# Substitutions in a minibinder against a Micromonospora HD domain-containing protein

Target sequence: MSEDQHAAAMRFVFEAGVLKRTALIGMILAAMEGADPARVTMLCVLHDTQETRTTDLPHIAKRYLTAAVTEYEAGETLEAIVARDADKLECLVQAVEYRHQGIDDVQRWIDSSRAALRTNSAHRLADAALTGRPLAWLTPPARPE

Starting binder: NKAEEILIKVIDEYENNRDEISADEAFKKLVKAFFKLQGKSPFSSFFKDKELKEIFYLFLFLN

Structure prediction before any mutation:
């Protein structure tokens, strides 16, 4: 993908709001890295599922949750590496949003999130997120017609 | 690669139609397209089970 396509992908991420943004970033990174996007999405979603939501799940579903947590925490498959990078890149996106809102001391948060990234694709997307002009990407679509 | 082609197409469609397509709609389209690109993985059989698929979509869209 080109630098312009990286910028478009991150604009999409910024405009998606808070609903499962880590999974969106994970799908983008998976496509860029040649990982399985469905598997990365599963890891992004299932590794952090709250225990109160899992109590009544069928036994087979709990086995898949356990497998997802195990793979994600081991951090050895490309899909697990991408899923963890998606989590860190979402933290960076959130820090950029806070900086736009006038919160001053987010640079350490940006720097630590960026330093944690393991894939080249995640670094390229972080660059796109940080070099975009202030928040034209966060201007909501305002006009319905 | 097919995943990258799908990604670029979805992003381009969203960028060119932002007044008509919400980011959430584009996200749902991307999820559906990528889950049709099944590879061999421990999770591919997860989506052959109707109840497990519905549970996953609940987790994805409720959180």
């Amino acid at each position: 993908m080109s630098e312009d396509q990286h910028a478009a992908a991150m604009r999409f991420v910024f405009e998606a709001g808070v609903l499962k943004r880590t999974a969106l970033i994970g799908m983008i990174l998976a496509a860029m890295e040649g990982a399985d996007p469905a598997r990365v999405t599963m890891l992004c979603v299932l590794h952090d599922t709250q225990e109160t939501r899992t109590t009544d799940l069928p036994h087979i579903a709990k086995r898949y949750l356990t497998a997802a947590v195990t793979e994600y925490e081991a951090g050895e498959t490309l899909e697990a590496i991408v899923a963890r990078d998606a989590d860190k890149l979402e933290c960076l996106v959130q820090a950029v949003e806070y900086r736009h809102q006038g919160i001053d001391d987010v640079q350490r948060w940006i720097d630590s999130s960026r330093a944690a990234l393991r894939t080249n694709s995640a670094h390229r997307l972080a660059d796109a997120a940080l070099t975009g002009r202030p928040l034209a990407w966060l201007t909501p679509p305002a006009r319905p017609e | 690669n097919k995943a990258e082609e799908i990604l670029i197409k979805v992003i381009d469609e969203y960028e060119n139609n932002r007044d008509e397509i919400s980011a959430d709609e584009a996200f749902k389209k991307l999820v559906k397209a990528f889950f049709k690109l099944q590879g061999k993985s421990p999770f591919s059989s997860f989506f052959k089970d109707k109840e497990l698929k519905e549970i996953f979509y609940l987790f994805l869209f409720l959180n």

Every structure and outcome here comes from computer prediction, and nothing is measured in a laboratory.

## Round 1: F35W

What is the effect of F35W on binding to the target?

Prediction: Negative, so the starting design remains the incumbent, the best so far. The binder's Phe35, in helix 2, rests against the target's Ala38, Thr41 and Met42. With tryptophan the model finds no reliable placement, perhaps because the larger ring does not fit.

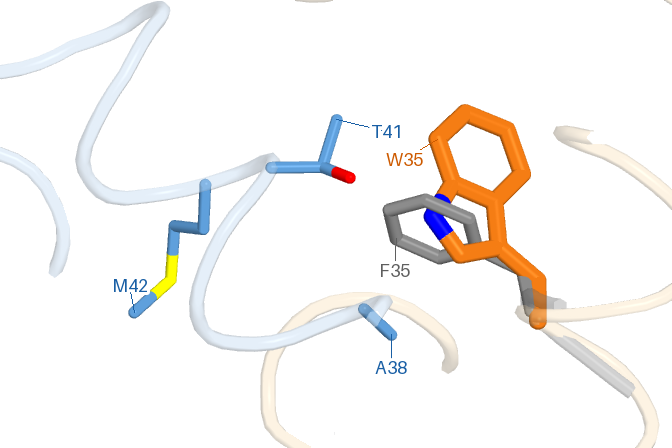
F35W beside target Ala38, Thr41 and Met42, with the old side chain gray, the new one orange and target residues blue. The close-ups each come from a single predicted structure, whose polar contacts are dashed; a bond that most other predictions lack is treated as absent in the text.

## Round 2: A3E

Does A3E undermine what the incumbent already does well?

Prediction: Yes, it undermines it. The binder's Ala3, in helix 1, touches the target's Ala31, and glutamate reaches Pro37 as well. Neither can pair with a charge, so the added contact may not repay the cost of drawing a carboxylate away from water.

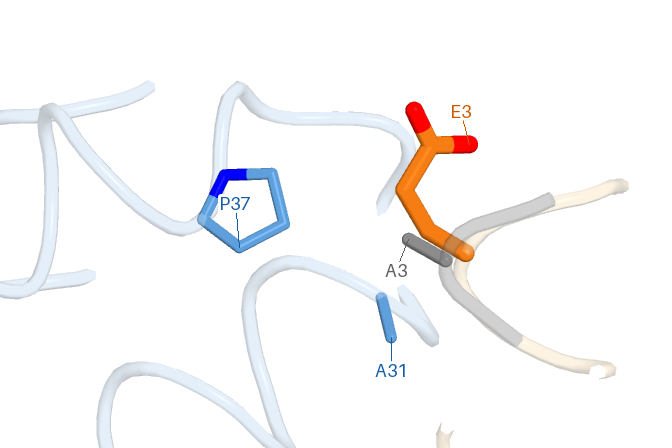
A3E with target Ala31 and Pro37.

## Round 3: F43Y

Would you expect F43Y to help this binder engage the target?

Prediction: Yes, it should help greatly, and this design becomes the incumbent. In binder helix 3, tyrosine keeps phenylalanine's packing against the target's Arg39, Met42, Leu43 and Ala68, and trades Tyr64 for Ala67. It also hydrogen-bonds to the target's Glu71 and Ala67 backbone, so the added hydroxyl probably anchors the ring. Nearby, the binder's Gly39 gains a backbone hydrogen bond to the target's Asp36.

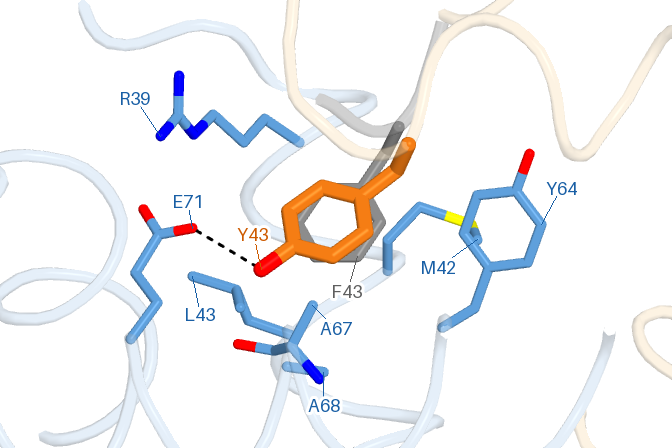
F43Y with target Arg39, Met42, Leu43, Tyr64, Ala67, Ala68 and Glu71.

## Round 4: D24G, Q38L and P42A

How do D24G, Q38L and P42A together affect binding?

Prediction: Negatively. In binder helix 2, Gly24 only grazes the target's Leu19, where aspartate packs. In the following loop, Leu38 keeps glutamine's contact with the target's Ala38, Ala42 stays peripheral, and Gly39 loses its hydrogen bond. Adding glycine and removing proline could both loosen the backbone, but no single substitution can be blamed.

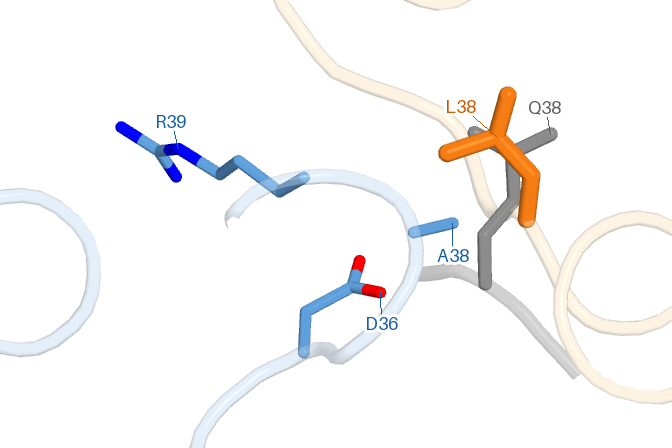
Q38L with target Asp36, Ala38 and Arg39.

## Round 5: Y43A

Does Y43A erode the incumbent's hold on the target?

Prediction: Yes, severely. Of the binder's Tyr43 contacts, alanine retains only the target's Arg39, giving up the hydrogen bonds and the remaining packing. Together with round 3, this suggests that the ring fills a hydrophobic site while the hydroxyl satisfies its polar edge.

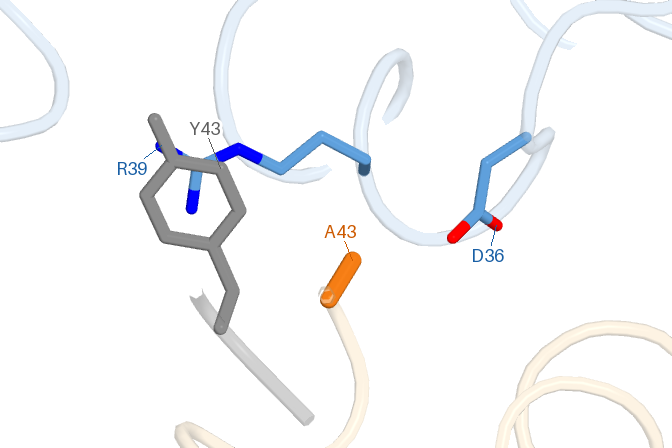
Y43A with target Asp36 and Arg39, the old binder laid onto the new pose.

## Round 6: I55F

Should I55F help the binder engage the target?

Prediction: No, engagement seems unaffected, and the incumbent stays. In binder helix 4, Ile55 lies against the target's Pro58, whereas phenylalanine lies against Leu57. Exchanging one nonpolar contact for another apparently leaves little to gain from the extra bulk.

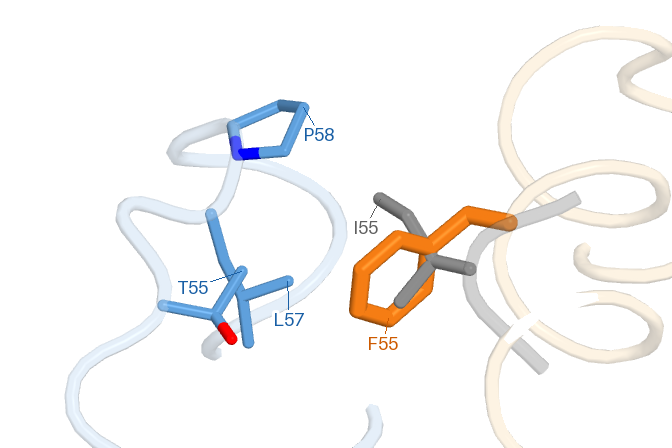
I55F with target Thr55, Leu57 and Pro58.

## Round 7: F46Y

What is the effect of F46Y on binding?

Prediction: Negative. Either ring at this position in binder helix 3 packs against the target's Met42 and Tyr64. Unlike at position 43, the hydroxyl finds no hydrogen-bond partner on the target, which may make it costly to bury. The binder's Gly39 and Ser41 also lose their contacts with the target's Asp36 and Arg39.

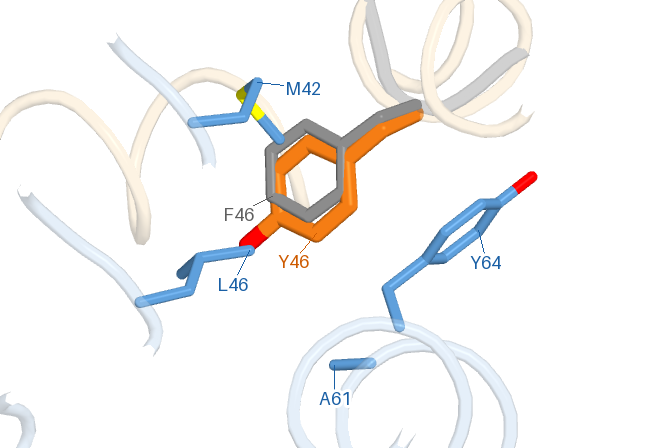
F46Y with target Met42, Leu46, Ala61 and Tyr64.

## Round 8: E4D

Does E4D undermine the incumbent's strengths?

Prediction: Yes, badly. The binder's Glu4, in helix 1, packs against the target's Met1 and hydrogen-bonds to its backbone. Aspartate loses these contacts and merely brushes Ala31 and Met32, while the binder's Asn1 and Ala3 lose contacts too. The charge is unchanged, so shorter reach and aspartate's poorer fit in helices are plausible causes.

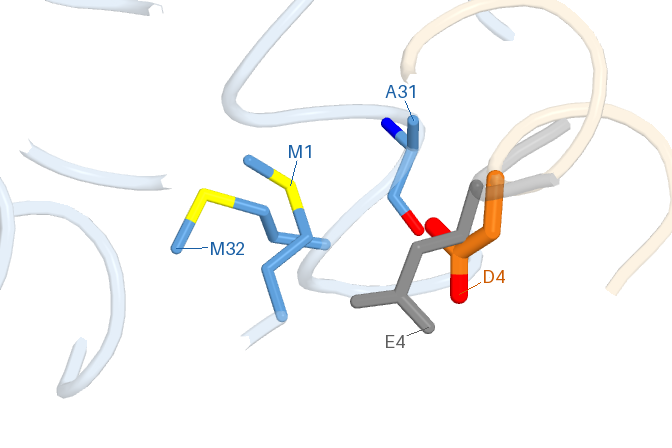
E4D with target Met1, Ala31 and Met32.

## Round 9: F34Y, F59L and L62K

Would you expect F34Y, F59L and L62K together to aid engagement?

Prediction: Yes, they should help, and all three pass into the new incumbent. In binder helix 2, Tyr34 keeps the ring's contacts with the target's Met27 and Pro37. In helix 4, Leu59 keeps the target's Val45 and Thr49 but lets go of Arg53. In the tail, Lys62 grazes the target's Thr52, where leucine has no stable partner. These small shifts neither explain the gain nor single out its source.

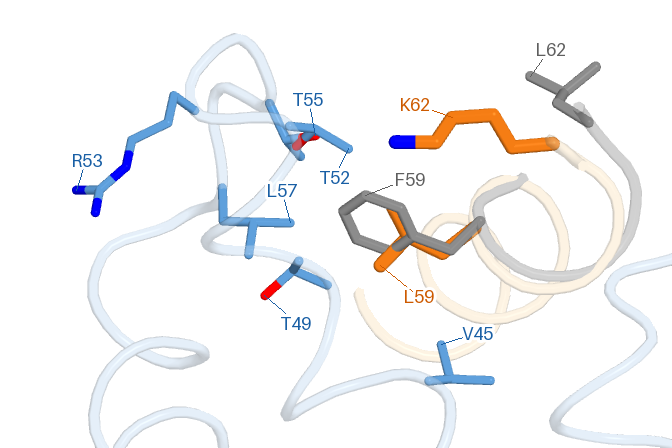
F59L and L62K with target Val45, Thr49, Thr52, Arg53, Thr55 and Leu57.

## Round 10: L52F

What effect does L52F have on binding?

Prediction: Neutral, so leucine stays. The binder's Leu52, in helix 4, meets the target's Ile60, Ala61 and Tyr64. Phenylalanine keeps Tyr64 but exchanges the others for Met42 and Leu46. This hydrophobic surface seems broad enough to accept either shape.

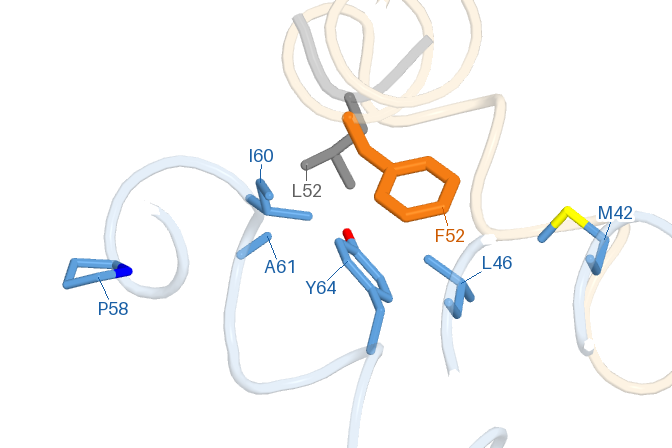
L52F with target Met42, Leu46, Pro58, Ile60, Ala61 and Tyr64.

## Round 11: E4W, Y34L and F46Y

Do E4W, Y34L and F46Y undercut what the incumbent does well?

Prediction: Yes, heavily. The binder's Trp4 spreads over the target's Met1, Ala31 and Met32, while the binder's Leu7 loses Met1. Leu34 keeps the target's Met27 and Pro37, and Tyr46 loses the target's Leu46. F46Y is unfavorable alone in round 7 and probably contributes, but each substitution's share is unknown.

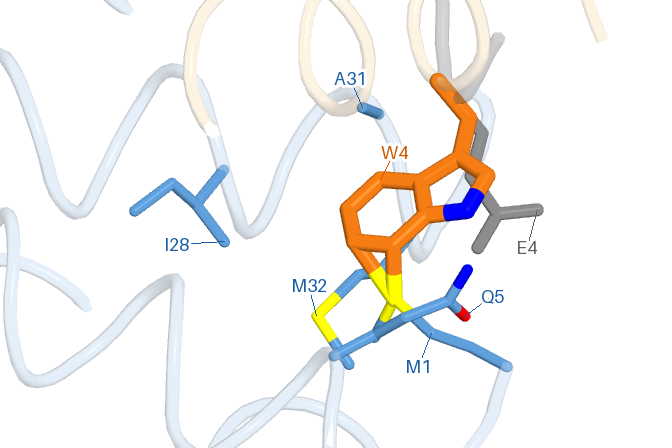
E4W with target Met1, Gln5, Ile28, Ala31 and Met32.

## Round 12: L59V

Would you expect L59V to improve engagement?

Prediction: No, it seems to make little difference, and leucine is retained. The binder's Leu59 touches the target's Val45 and Thr49, while the shorter valine makes no lasting contact. Side-chain packing at this end of helix 4 therefore appears dispensable.

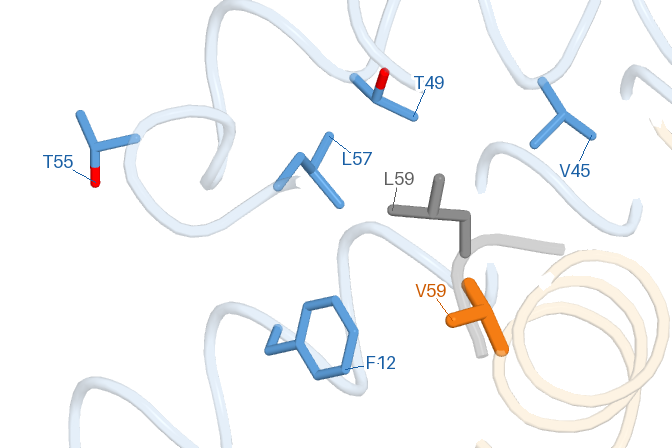
L59V with target Phe12, Val45, Thr49, Thr55 and Leu57.

## Round 13: L7I

How does L7I affect binding to the target?

Prediction: Negatively. The binder's Leu7, in helix 1, sits among the target's Met1, Ile28 and Ala31. Isoleucine keeps Ile28 but swaps the others for Met27, and the binder's Phe35 loses the target's Met42. The isomers are equal in size, so branching closer to the backbone probably disturbs the fit.

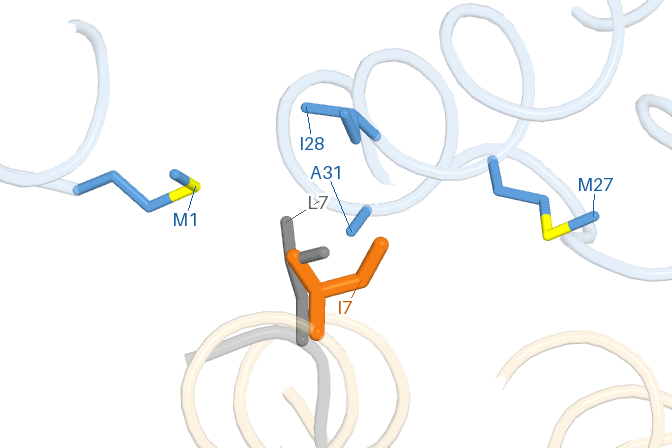
L7I with target Met1, Met27, Ile28 and Ala31.

## Round 14: I8H, A23M and L59T

Do I8H, A23M and L59T undermine the incumbent?

Prediction: Yes, sharply. In binder helix 1, His8 still meets the target's Met1 and Gln5. In helix 2, Met23 still meets the target's Phe12, Glu15 and Ala16. Thr59 keeps only the target's Val45, and the binder's Glu4 slips off Met1. Added polarity at 8 or crowding at 23 could be responsible, but neither is tested alone.

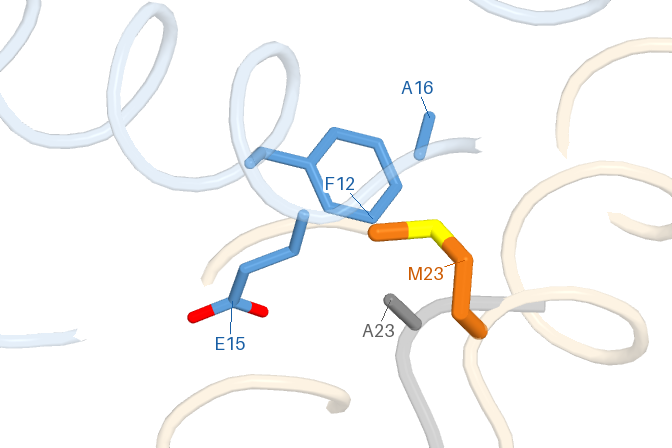
A23M with target Phe12, Glu15 and Ala16.

## Round 15: A23G

Is A23G likely to help the binder engage the target?

Prediction: No, engagement looks unchanged, and alanine stays. The binder's Ala23 packs against the target's Phe12, Glu15 and Ala16, while glycine only skims Phe12 and Ala16. The methyl group seems to add little, although this does not show that a larger side chain would fit.

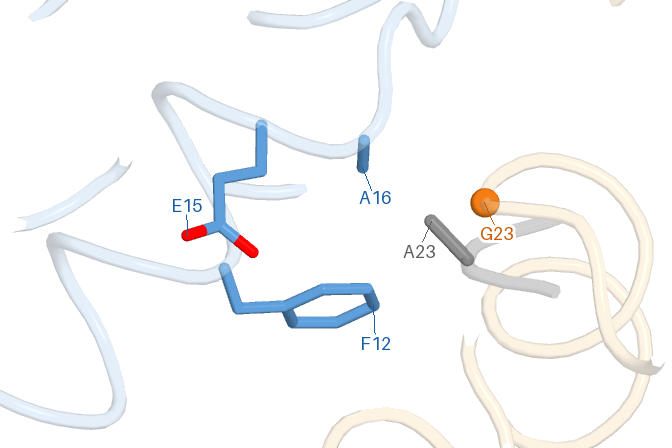
A23G with target Phe12, Glu15 and Ala16.

## Round 16: Y34Q

What is the effect of Y34Q on binding?

Prediction: Negative. Glutamine still reaches the target's Met27 and Pro37, but a flexible, polar amide probably covers them less well than a ring. The binder's neighboring Phe35 and Gln38 also lose the target's Met42 and Ala38, respectively.

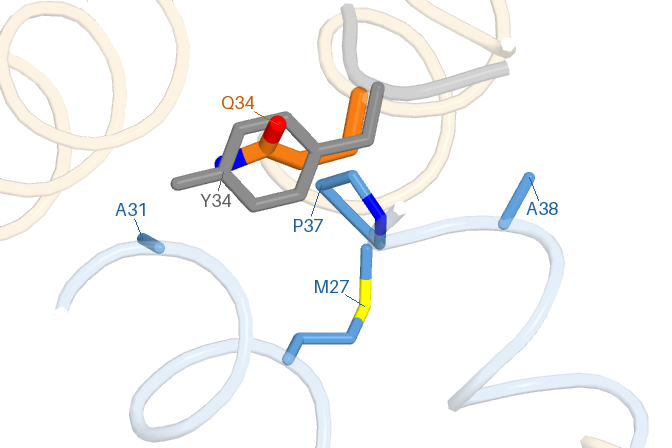
Y34Q with target Met27, Ala31, Pro37 and Ala38.

## Round 17: F61L

Does F61L undermine what the incumbent already does well?

Prediction: No, it builds on it and becomes the incumbent. In the binder's tail, Phe61 packs against the target's Leu19, whereas leucine only brushes that loop and Arg53. The gains lie elsewhere: the binder's Lys28 now packs against Leu19, and its Asp24 and Lys62 hydrogen-bond to the backbone of the target's Leu19 and Gly17, respectively. Removing the ring may let the loop settle against these partners.

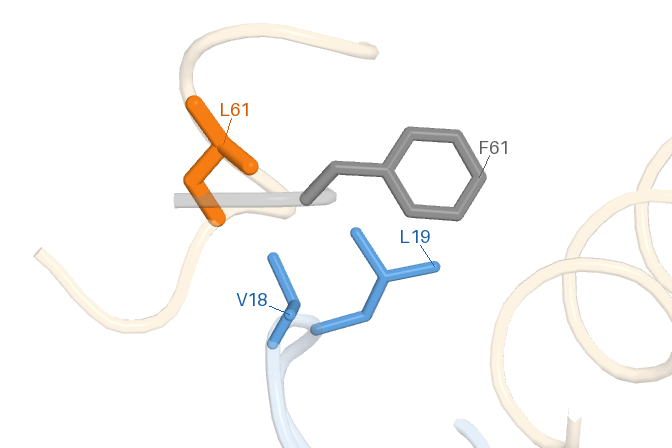
F61L with target Val18 and Leu19.

## Round 18: G39A

Would you expect G39A to help engagement?

Prediction: No, it should hinder it. The binder's Gly39, in the loop after helix 2, makes a backbone hydrogen bond to the target's Asp36, and alanine has no stable contact. Glycine can adopt backbone angles that strain other residues, which this turn may require.

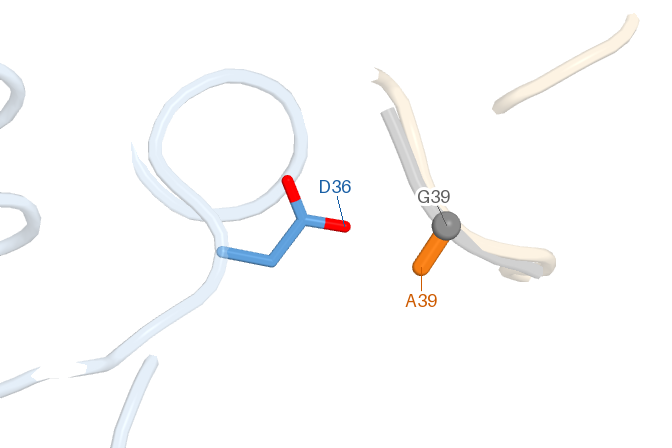
G39A with target Asp36.

## The resulting design

The best design overall is the incumbent from round 17, carrying F34Y, F43Y, F59L, F61L and L62K. It is predicted to bind far better than the start, with a confidently modelled interface.

Final binder: NKAEEILIKVIDEYENNRDEISADEAFKKLVKAYFKLQGKSPYSSFFKDKELKEIFYLLLLKN

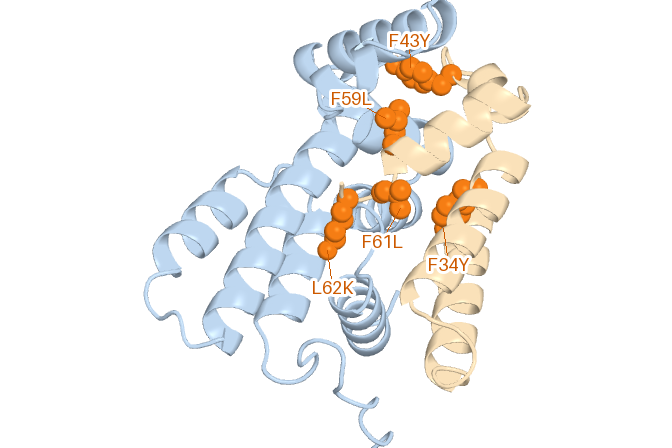
The final complex, with the target pale blue, the binder pale orange and the side chains that differ from the start as orange spheres.

## What this target wants

The predictions favor an aromatic cluster around the target's Met42. Binder position 43 does best with tyrosine, whose hydroxyl can reach the target's Glu71 and Ala67 backbone. Positions 35 and 46 favor phenylalanine, and position 34 favors a ring over the target's Met27 and Pro37.

Near the target's Met1, they favor glutamate at binder position 4 and leucine at 7. Glycine at 39 preserves the backbone bond to the target's Asp36, and leucine at 61 appears to leave the target's Gly17–Lys20 loop free for hydrogen bonding. Binder positions 52, 55 and 59 tolerate the nonpolar alternatives tried singly, and 23 accepts alanine or glycine.

The predictions disfavor charge at binder position 3, a shorter acid at 4, isoleucine at 7, an amide at 34, a larger ring at 35, alanine at 39 or 43, and an unpartnered hydroxyl at 46.